A glycine, with no side chain to cover its backbone, lies between a leucine and an isoleucine on a strand of the target, large ribosomal subunit protein uL18 from Verrucomicrobiota. The binder is a nanobody, numbered sequentially along its chain.

Target sequence: MKLSKKKELSQKRRWRIRKKVNGTGDRPRVCVRFTNKNIHAQCIDDEKSHTLLGIATTHSDYKDILPNVGGAEKFGSAFGSKIKGAGVSSIVFDRAGRKYHGCVKAFADALRKEGLQF

Starting nanobody: DVQLVESGGGLVHPGGSLRLSCAASGRTDSIYSMGWFRQAPGKDREFVAAISWSGGNTYYADSVQGRFTISRDNDKNSVYLQMNSLKPEDTAVYYCAANDFIFLGSAERLYKYWGRGTQVTVSS

Computed backbone of the complex, before any changes:
């Protein structure tokens, strides 16, 4: 019986890991969050723990964008344009565990249409 | 519809300190990040530091990391640059810049609003 050895291997699997998706300065992480009323998007350099870019529909320029498929497309185009303007052409897209469809897909497709690689 | 006015520049000896201020006026409720750039004589304008309006996240150019500190006072619609351990190569016109979105990076074309600049001279 090797129960104690399994426990040793299990505790050797000391997890320290939540680095599911990491962005860098050259290939930053883009994440998007849809709430009932708003959309929030960030572009993050995880190596330096700083947000490179951020927009939200609570910002005055985006208040008329709704958190639906059409709004996600518009918001993604605006955010993608700013990412390209910052000199970034390649990103890591972070779904935050959500399934890749609906609003998240519309947002990501809009980023690709702006020329971002991921 | 946003005006930025820098102040606090001047002449200082090497190793000295200065504190720059930038006051925003007009539609300040549309400002989400601010930063500092500088331009030395005969050189391109370069990024110095940026700060987000909410949360106070900061970002610095490598050449000033550890010597300069950017900070904000939301009640006064102002951002500050504390410059310590100044060197002759820090001599430049310092410009305040601001954005209507969060941007903590060096791409100057993404900064929407600009001040007129304040001169900093580090010389014996």
């Amino acid at each position: 019986m090797k129960l104690s050895k399994k426990k040793e291997l299990s505790q050797k699997r000391r997890w320290r890991i939540r680095k599911k998706v990491n962005g860098t300065g050259d290939r930053p992480r883009v994440c998007v969050r849809f709430t009932n009323k708003n959309i929030h998007a960030q572009c993050i350099d995880d190596e330096k723990s700083h947000t490179l870019l951020g927009i939200a529909t609570t910002h005055s320029d985006y208040k008329d964008i709704l958190p639906n498929v059409g709004g996600a497309e518009k918001f993604g185009s605006a955010f993608g344009s700013k990412i390209k303007g910052a000199g970034v052409s390649s990103i890591v897209f972070d779904r935050a565990g959500r399934k890749y469809h609906g609003c998240v897909k519309a947002f990501a497709d809009a980023l690709r249409k702006e020329g971002l690689q991921f | 519809d946003v005006q930025l006015v820098e102040s606090g520049g001047g002449l200082v000896h090497p190793g000295g300190s200065l504190r720059l201020s930038c006051a925003a006026s007009g539609r300040t409720d549309s400002i989400y990040s601010m930063g500092w750039f500088r331009q030395a004589p005969g050189k391109d304008r370069e990024f110095v530091a940026a700060i987000s309006w909410s949360g106070g996240n900061t970002y610095y150019a490598d050449s000033v990391q550890g010597r300069f500190t950017i900070s904000r006072d939301n009640d006064k619609n102002s951002v500050y640059l504390q410059m310590n351990s100044l060197k002759p190569e820090d001599t430049a016109v310092y410009y305040c810049a601001a954005n209507d979105f969060i941007f903590l990076g060096s791409a100057e074309r993404l900064y929407k609003y600009w001040g007129r600049g304040t001169q900093v001279t580090v010389s014996s």

All structures and outcomes here are computed predictions, not measurements. Initially, the binder's CDR3 loop forms backbone hydrogen bonds with target Leu52 and Gly54 and reaches a helix bearing target Lys82, Gly85 and Ala86. Each mutant alters the best binder so far, called the parent sequence.

Problem: Would you expect p.Phe101Leu with p.Leu104Met to help this binder engage the target?

Solution: No, the pair is predicted to hinder engagement. In the parent sequence, Phe101 rests against target Leu53, Ile55 and Lys82, while binder Leu104 hydrogen-bonds through its backbone to target His50 and Leu52. The mutant cannot be placed reliably, and neither replacement can be blamed alone.

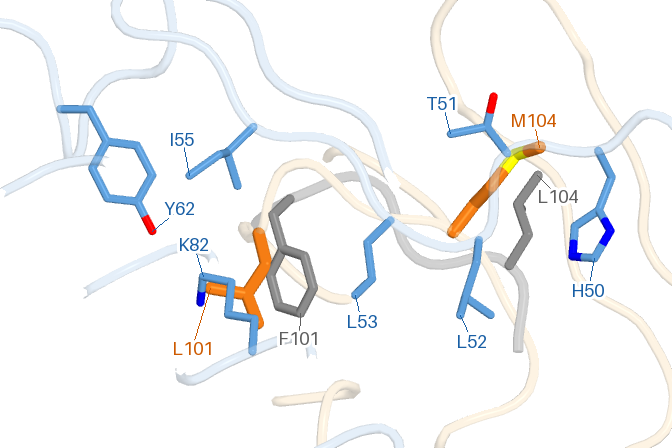
Replacements p.Phe101Leu and p.Leu104Met on the parent's pose near target His50, Leu53 and Ile55, with old side chains gray, new ones orange and target residues blue. These views use one predicted model apiece and draw its polar contacts as dashes; the discussion ignores those that don't recur across predictions.

Problem: Had the binder carried p.Arg109His, would it hold the target more firmly?

Solution: No, the predicted hold is about as firm as before, and Arg109 stays. Histidine keeps this CDR3 position's hydrogen bond to the backbone of target Gly85 but loses the packing against it, suggesting that this packing matters little.

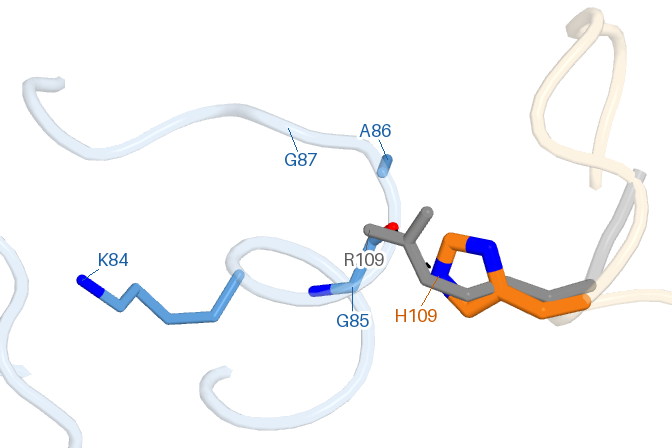
Replacement p.Arg109His beside target Gly85 and Ala86.

Problem: Is p.Tyr32Arg with p.Arg109Lys likely to harm binding?

Solution: No, the pair is predicted to be beneficial, and both enter the parent sequence. In CDR1, Arg32 lies against target His59 as tyrosine did and adds a hydrogen bond to it. Binder Lys109 still touches target Gly85 but loses the hydrogen bond, while binder Lys112 gains a salt bridge with target Asp61. The new polar contacts may explain the gain, though neither replacement is tested alone.

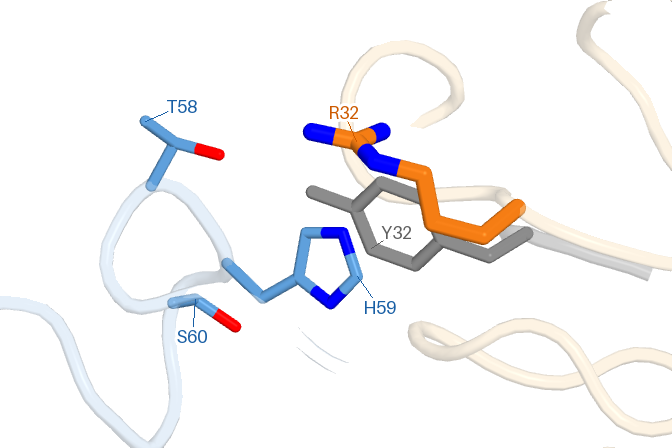
Replacement p.Tyr32Arg beside target Thr58, His59 and Ser60.

Problem: Would you expect p.Tyr59Gln with p.Leu110Ser to help engagement?

Solution: No, they are predicted to hinder it severely. The parent's Tyr59, in CDR2, leans on target His50, and its Leu110 covers target Gly85 and Ala86. Smaller, polar side chains plausibly weaken both patches, but the mutant yields no trustworthy pose to confirm this.

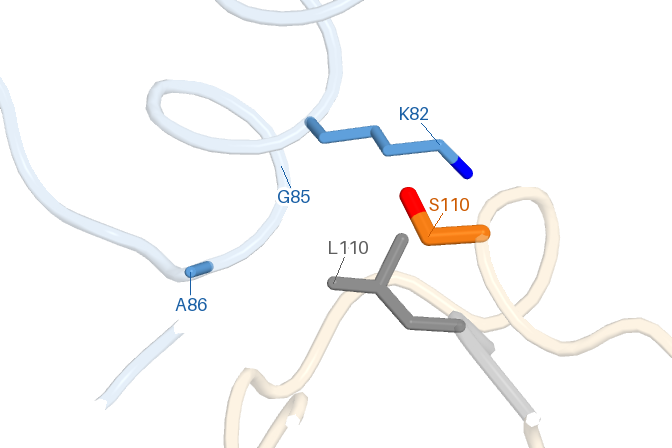
Replacement p.Leu110Ser near target Lys82, Gly85 and Ala86.

Problem: With p.Arg32Asn and p.Phe103Tyr, would the binder hold on more firmly?

Solution: Yes, a firmer hold is predicted, and both are carried forward. Binder Asn32 stays against target His59 but lacks arginine's hydrogen bond. Binder Tyr103, like phenylalanine, spans target Leu52 and Leu53 on the strand and Ala86 on the helix. These contacts do not explain the improvement or show which replacement supplies it.

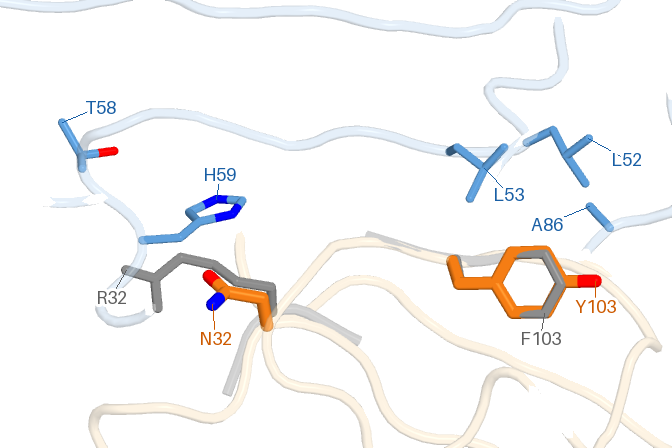
Replacements p.Phe103Tyr and p.Arg32Asn with target Leu52, Leu53, His59 and Ala86.

Problem: Is p.Ser106Pro with p.Lys109Glu likely to be harmful?

Solution: Yes, the predicted harm is large, with no dependable pose. The parent's Ser106 makes no lasting target contact, and its Lys109 touches target Gly85. Proline may distort CDR3, or the charge reversal may be unfavorable beside the helix; this mutant cannot separate the two.

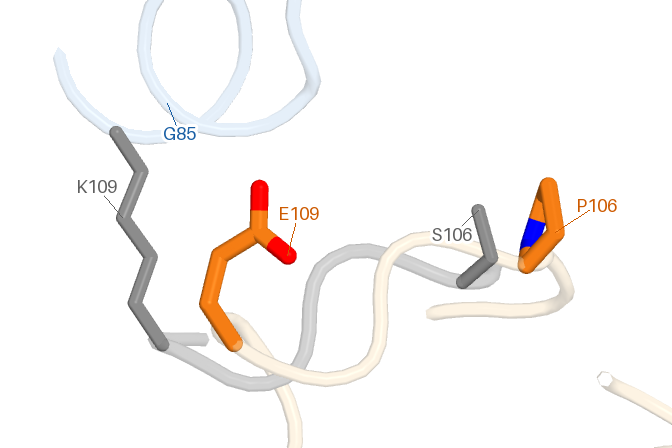
Replacements p.Lys109Glu and p.Ser106Pro with target Gly85.

Problem: Would you expect p.Tyr59Ser to help the binder engage?

Solution: No, modelled engagement is far poorer, and the binder's placement becomes uncertain. Serine retains a hydroxyl but lacks the ring, so tyrosine's reach and broad surface against target His50 are probably what count.

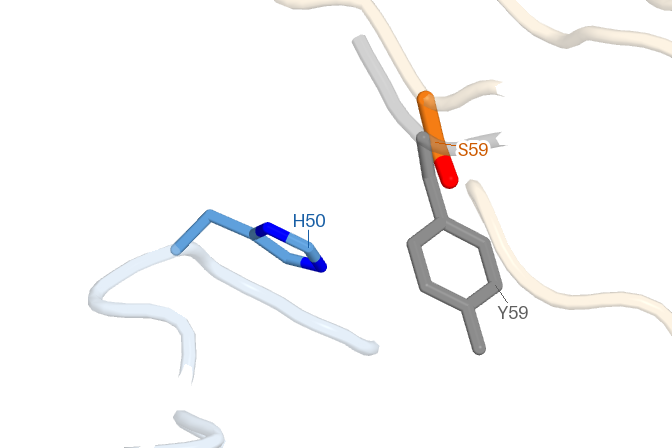
Replacement p.Tyr59Ser beside target His50.

Problem: Had the binder carried p.Asn32Gly, would its grip be firmer?

Solution: No, the predicted grip is much weaker, and no reliable pose emerges. Tyrosine, arginine and asparagine at this position all touch target His59. Glycine offers no side chain and may also make CDR1 too flexible.

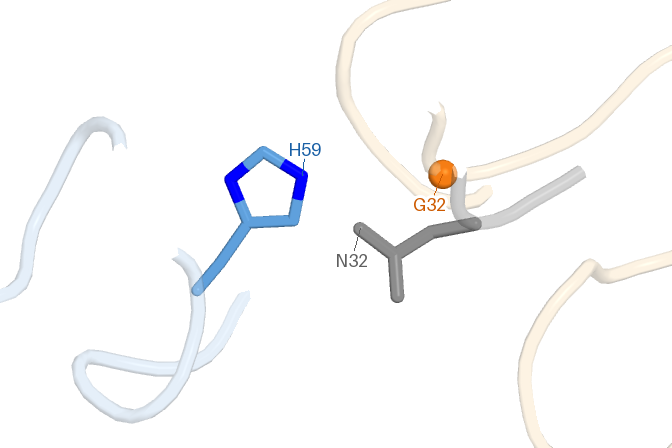
Replacement p.Asn32Gly beside target His59.

Problem: Is p.Asp100Glu likely to harm binding?

Solution: No, it is predicted to be neutral, and the parent sequence keeps Asp100. That aspartate presses against target Asp61, another negative charge. The longer glutamate trades this packing for a hydrogen bond to target Ser60, yet the like charges remain close, which may be why little changes.

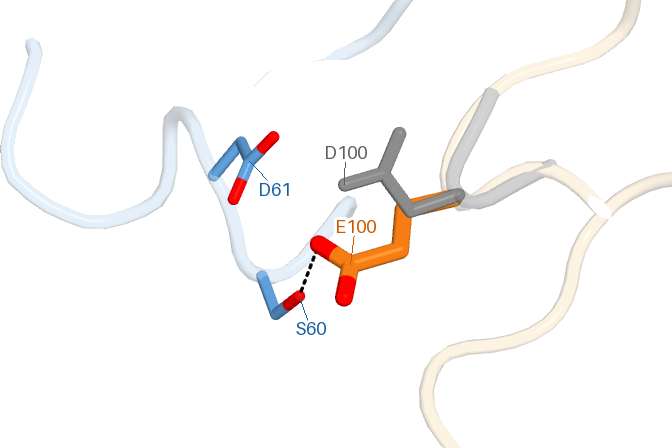
Replacement p.Asp100Glu near target Ser60 and Asp61.

Problem: Would you expect p.Leu110Phe to help engagement?

Solution: No, it is predicted to hinder engagement greatly. Binder Leu110 fits against target Gly85 and Ala86, small residues that allow a close approach to the helix. A rigid, bulkier ring may not fit there, though without a credible mutant pose this remains an inference.

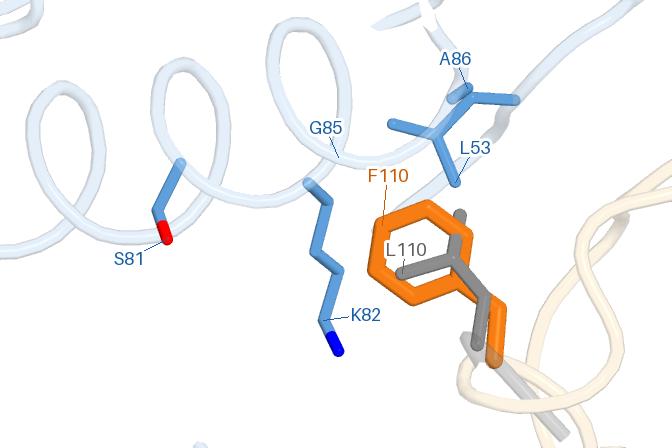
Replacement p.Leu110Phe near target Leu53, Lys82, Gly85 and Ala86.

Problem: With p.Ile102Tyr, would the binder hold the target more firmly?

Solution: Yes, more firmly by prediction, and Tyr102 joins the parent sequence. It preserves isoleucine's packing and backbone hydrogen bond with target Gly54 and also reaches target Thr51 and Leu53. Wider coverage of the strand by the flat ring is a plausible cause. Elsewhere, binder Asp100 gains a backbone hydrogen bond to target His59, binder Ala107 settles against target Ala86, and binder Asn32 loses its contact with target His59.

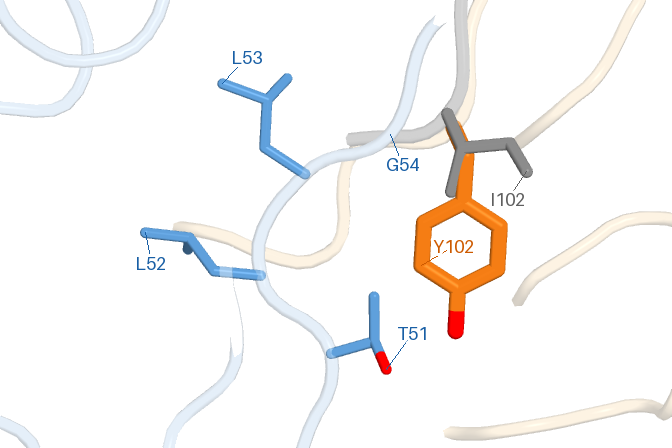
Replacement p.Ile102Tyr along target Thr51, Leu52, Leu53 and Gly54.

Problem: Is p.Phe101Tyr likely to be harmful to binding?

Solution: No, a benefit is predicted, and the replacement is kept. The ring still meets target Leu53, Ile55 and Lys82, while binder Asp100 no longer sits close to target Asp61. Reduced repulsion may contribute, but the ring's own contacts do not explain the gain.

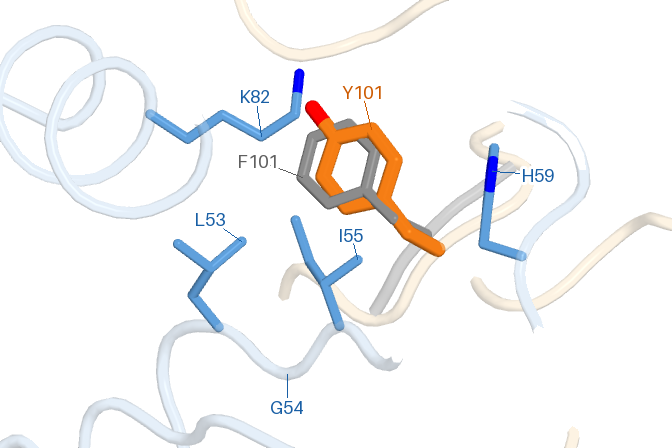
Replacement p.Phe101Tyr among target Leu53, Ile55, His59 and Lys82.

Problem: Would you expect p.Tyr101His with p.Ala107Tyr to help the binder engage?

Solution: No, computed engagement is far worse, and the pose changes. Binder His101 has no stable contact in place of tyrosine's with target Leu53, Ile55 and Lys82. Binder Tyr107 meets target Ile65 and Lys74, whereas alanine touched target Ala86. Either the smaller, more polar ring at 101 or the added bulk at 107 could displace the loop.

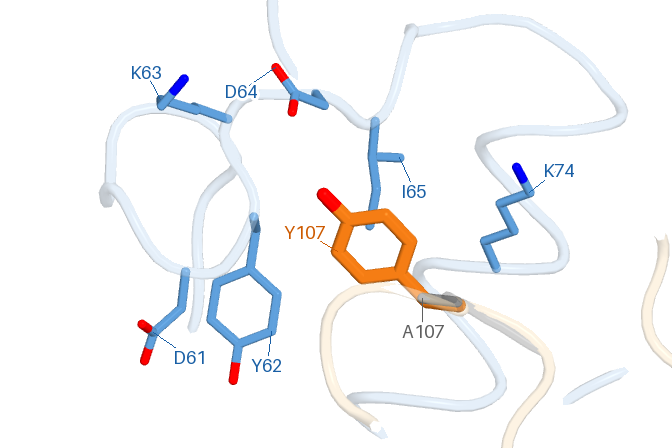
Replacement p.Ala107Tyr near target Ile65 and Lys74, with the parent laid onto the mutant's pose.

Problem: Had the binder carried p.Tyr59Val, would it hold on more firmly?

Solution: No, the modelled hold is less firm. Valine only grazes target His50, and binder Leu104 loses its backbone hydrogen bond to that histidine. A new contact between binder Tyr102 and target Leu52 apparently fails to compensate. Like serine, valine seems too short to stand in for the ring.

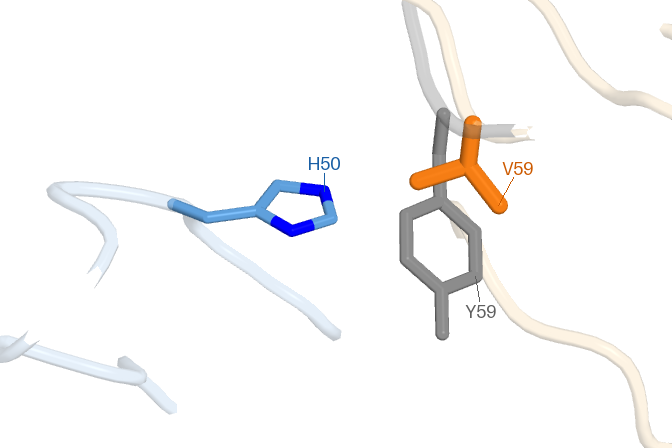
Replacement p.Tyr59Val beside target His50.

Problem: Is p.Tyr103Leu likely to harm binding?

Solution: Yes, it is predicted to be very harmful. Leucine merely brushes target Leu52 and Leu53 and loses tyrosine's contact with target Ala86. Since phenylalanine also reaches these residues, bridging strand and helix probably takes a large aromatic side chain.

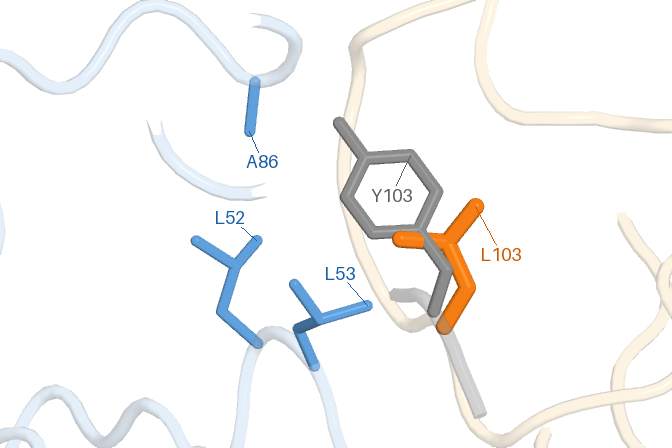
Replacement p.Tyr103Leu near target Leu52, Leu53 and Ala86.

Problem: Would you expect p.Tyr101Ser with p.Leu110Tyr to help engagement?

Solution: No, predicted engagement falls sharply, leaving no convincing pose. Serine removes the ring that covers target Leu53, Ile55 and Lys82, while tyrosine adds bulk where leucine meets target Lys82, Gly85 and Ala86. Both echo earlier setbacks, but their separate shares are unknown.

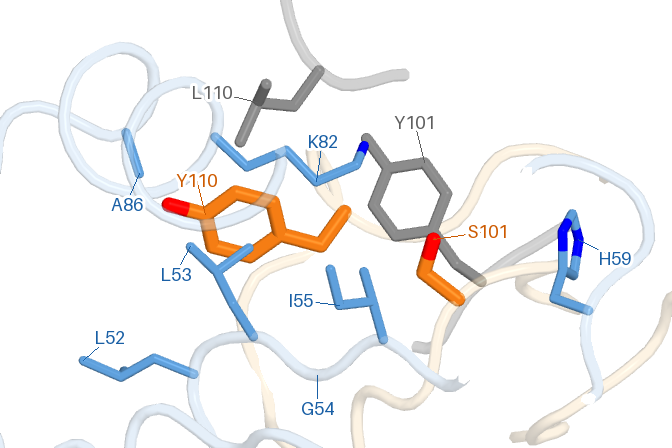
Replacements p.Tyr101Ser and p.Leu110Tyr with target Leu53, Ile55, Lys82 and Ala86.

The best design overall differs from the start by p.Tyr32Asn, p.Phe101Tyr, p.Ile102Tyr, p.Phe103Tyr and p.Arg109Lys. It is predicted to bind far better, with a confidently modelled interface.

Final nanobody: DVQLVESGGGLVHPGGSLRLSCAASGRTDSINSMGWFRQAPGKDREFVAAISWSGGNTYYADSVQGRFTISRDNDKNSVYLQMNSLKPEDTAVYYCAANDYYYLGSAEKLYKYWGRGTQVTVSS

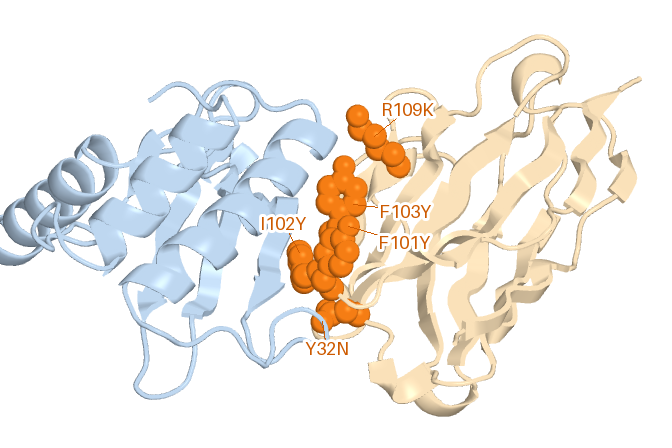
The whole final complex, with the target pale blue, the binder pale orange and side chains that differ from the start as orange spheres.

Against this target, the predictions favor a CDR3 whose backbone at 102 and 104 pairs with target Gly54 and Leu52, and whose aromatic rings at 101 to 103, all tyrosines in the best design, cover the strand and reach the helix. They also favor binder Tyr59 against target His50 and binder Leu110 against the helix. There is more latitude at binder position 100, which accepts either acidic residue, and at 109, where arginine, histidine and lysine all appear workable.

In the binder, the predictions disfavor short side chains at 59, glycine at 32, leucine at 103 and an aromatic ring at 110. Smaller residues at 101, Met104, Pro106, Tyr107, Glu109 and Ser110 also warrant caution, although each is seen only alongside another replacement.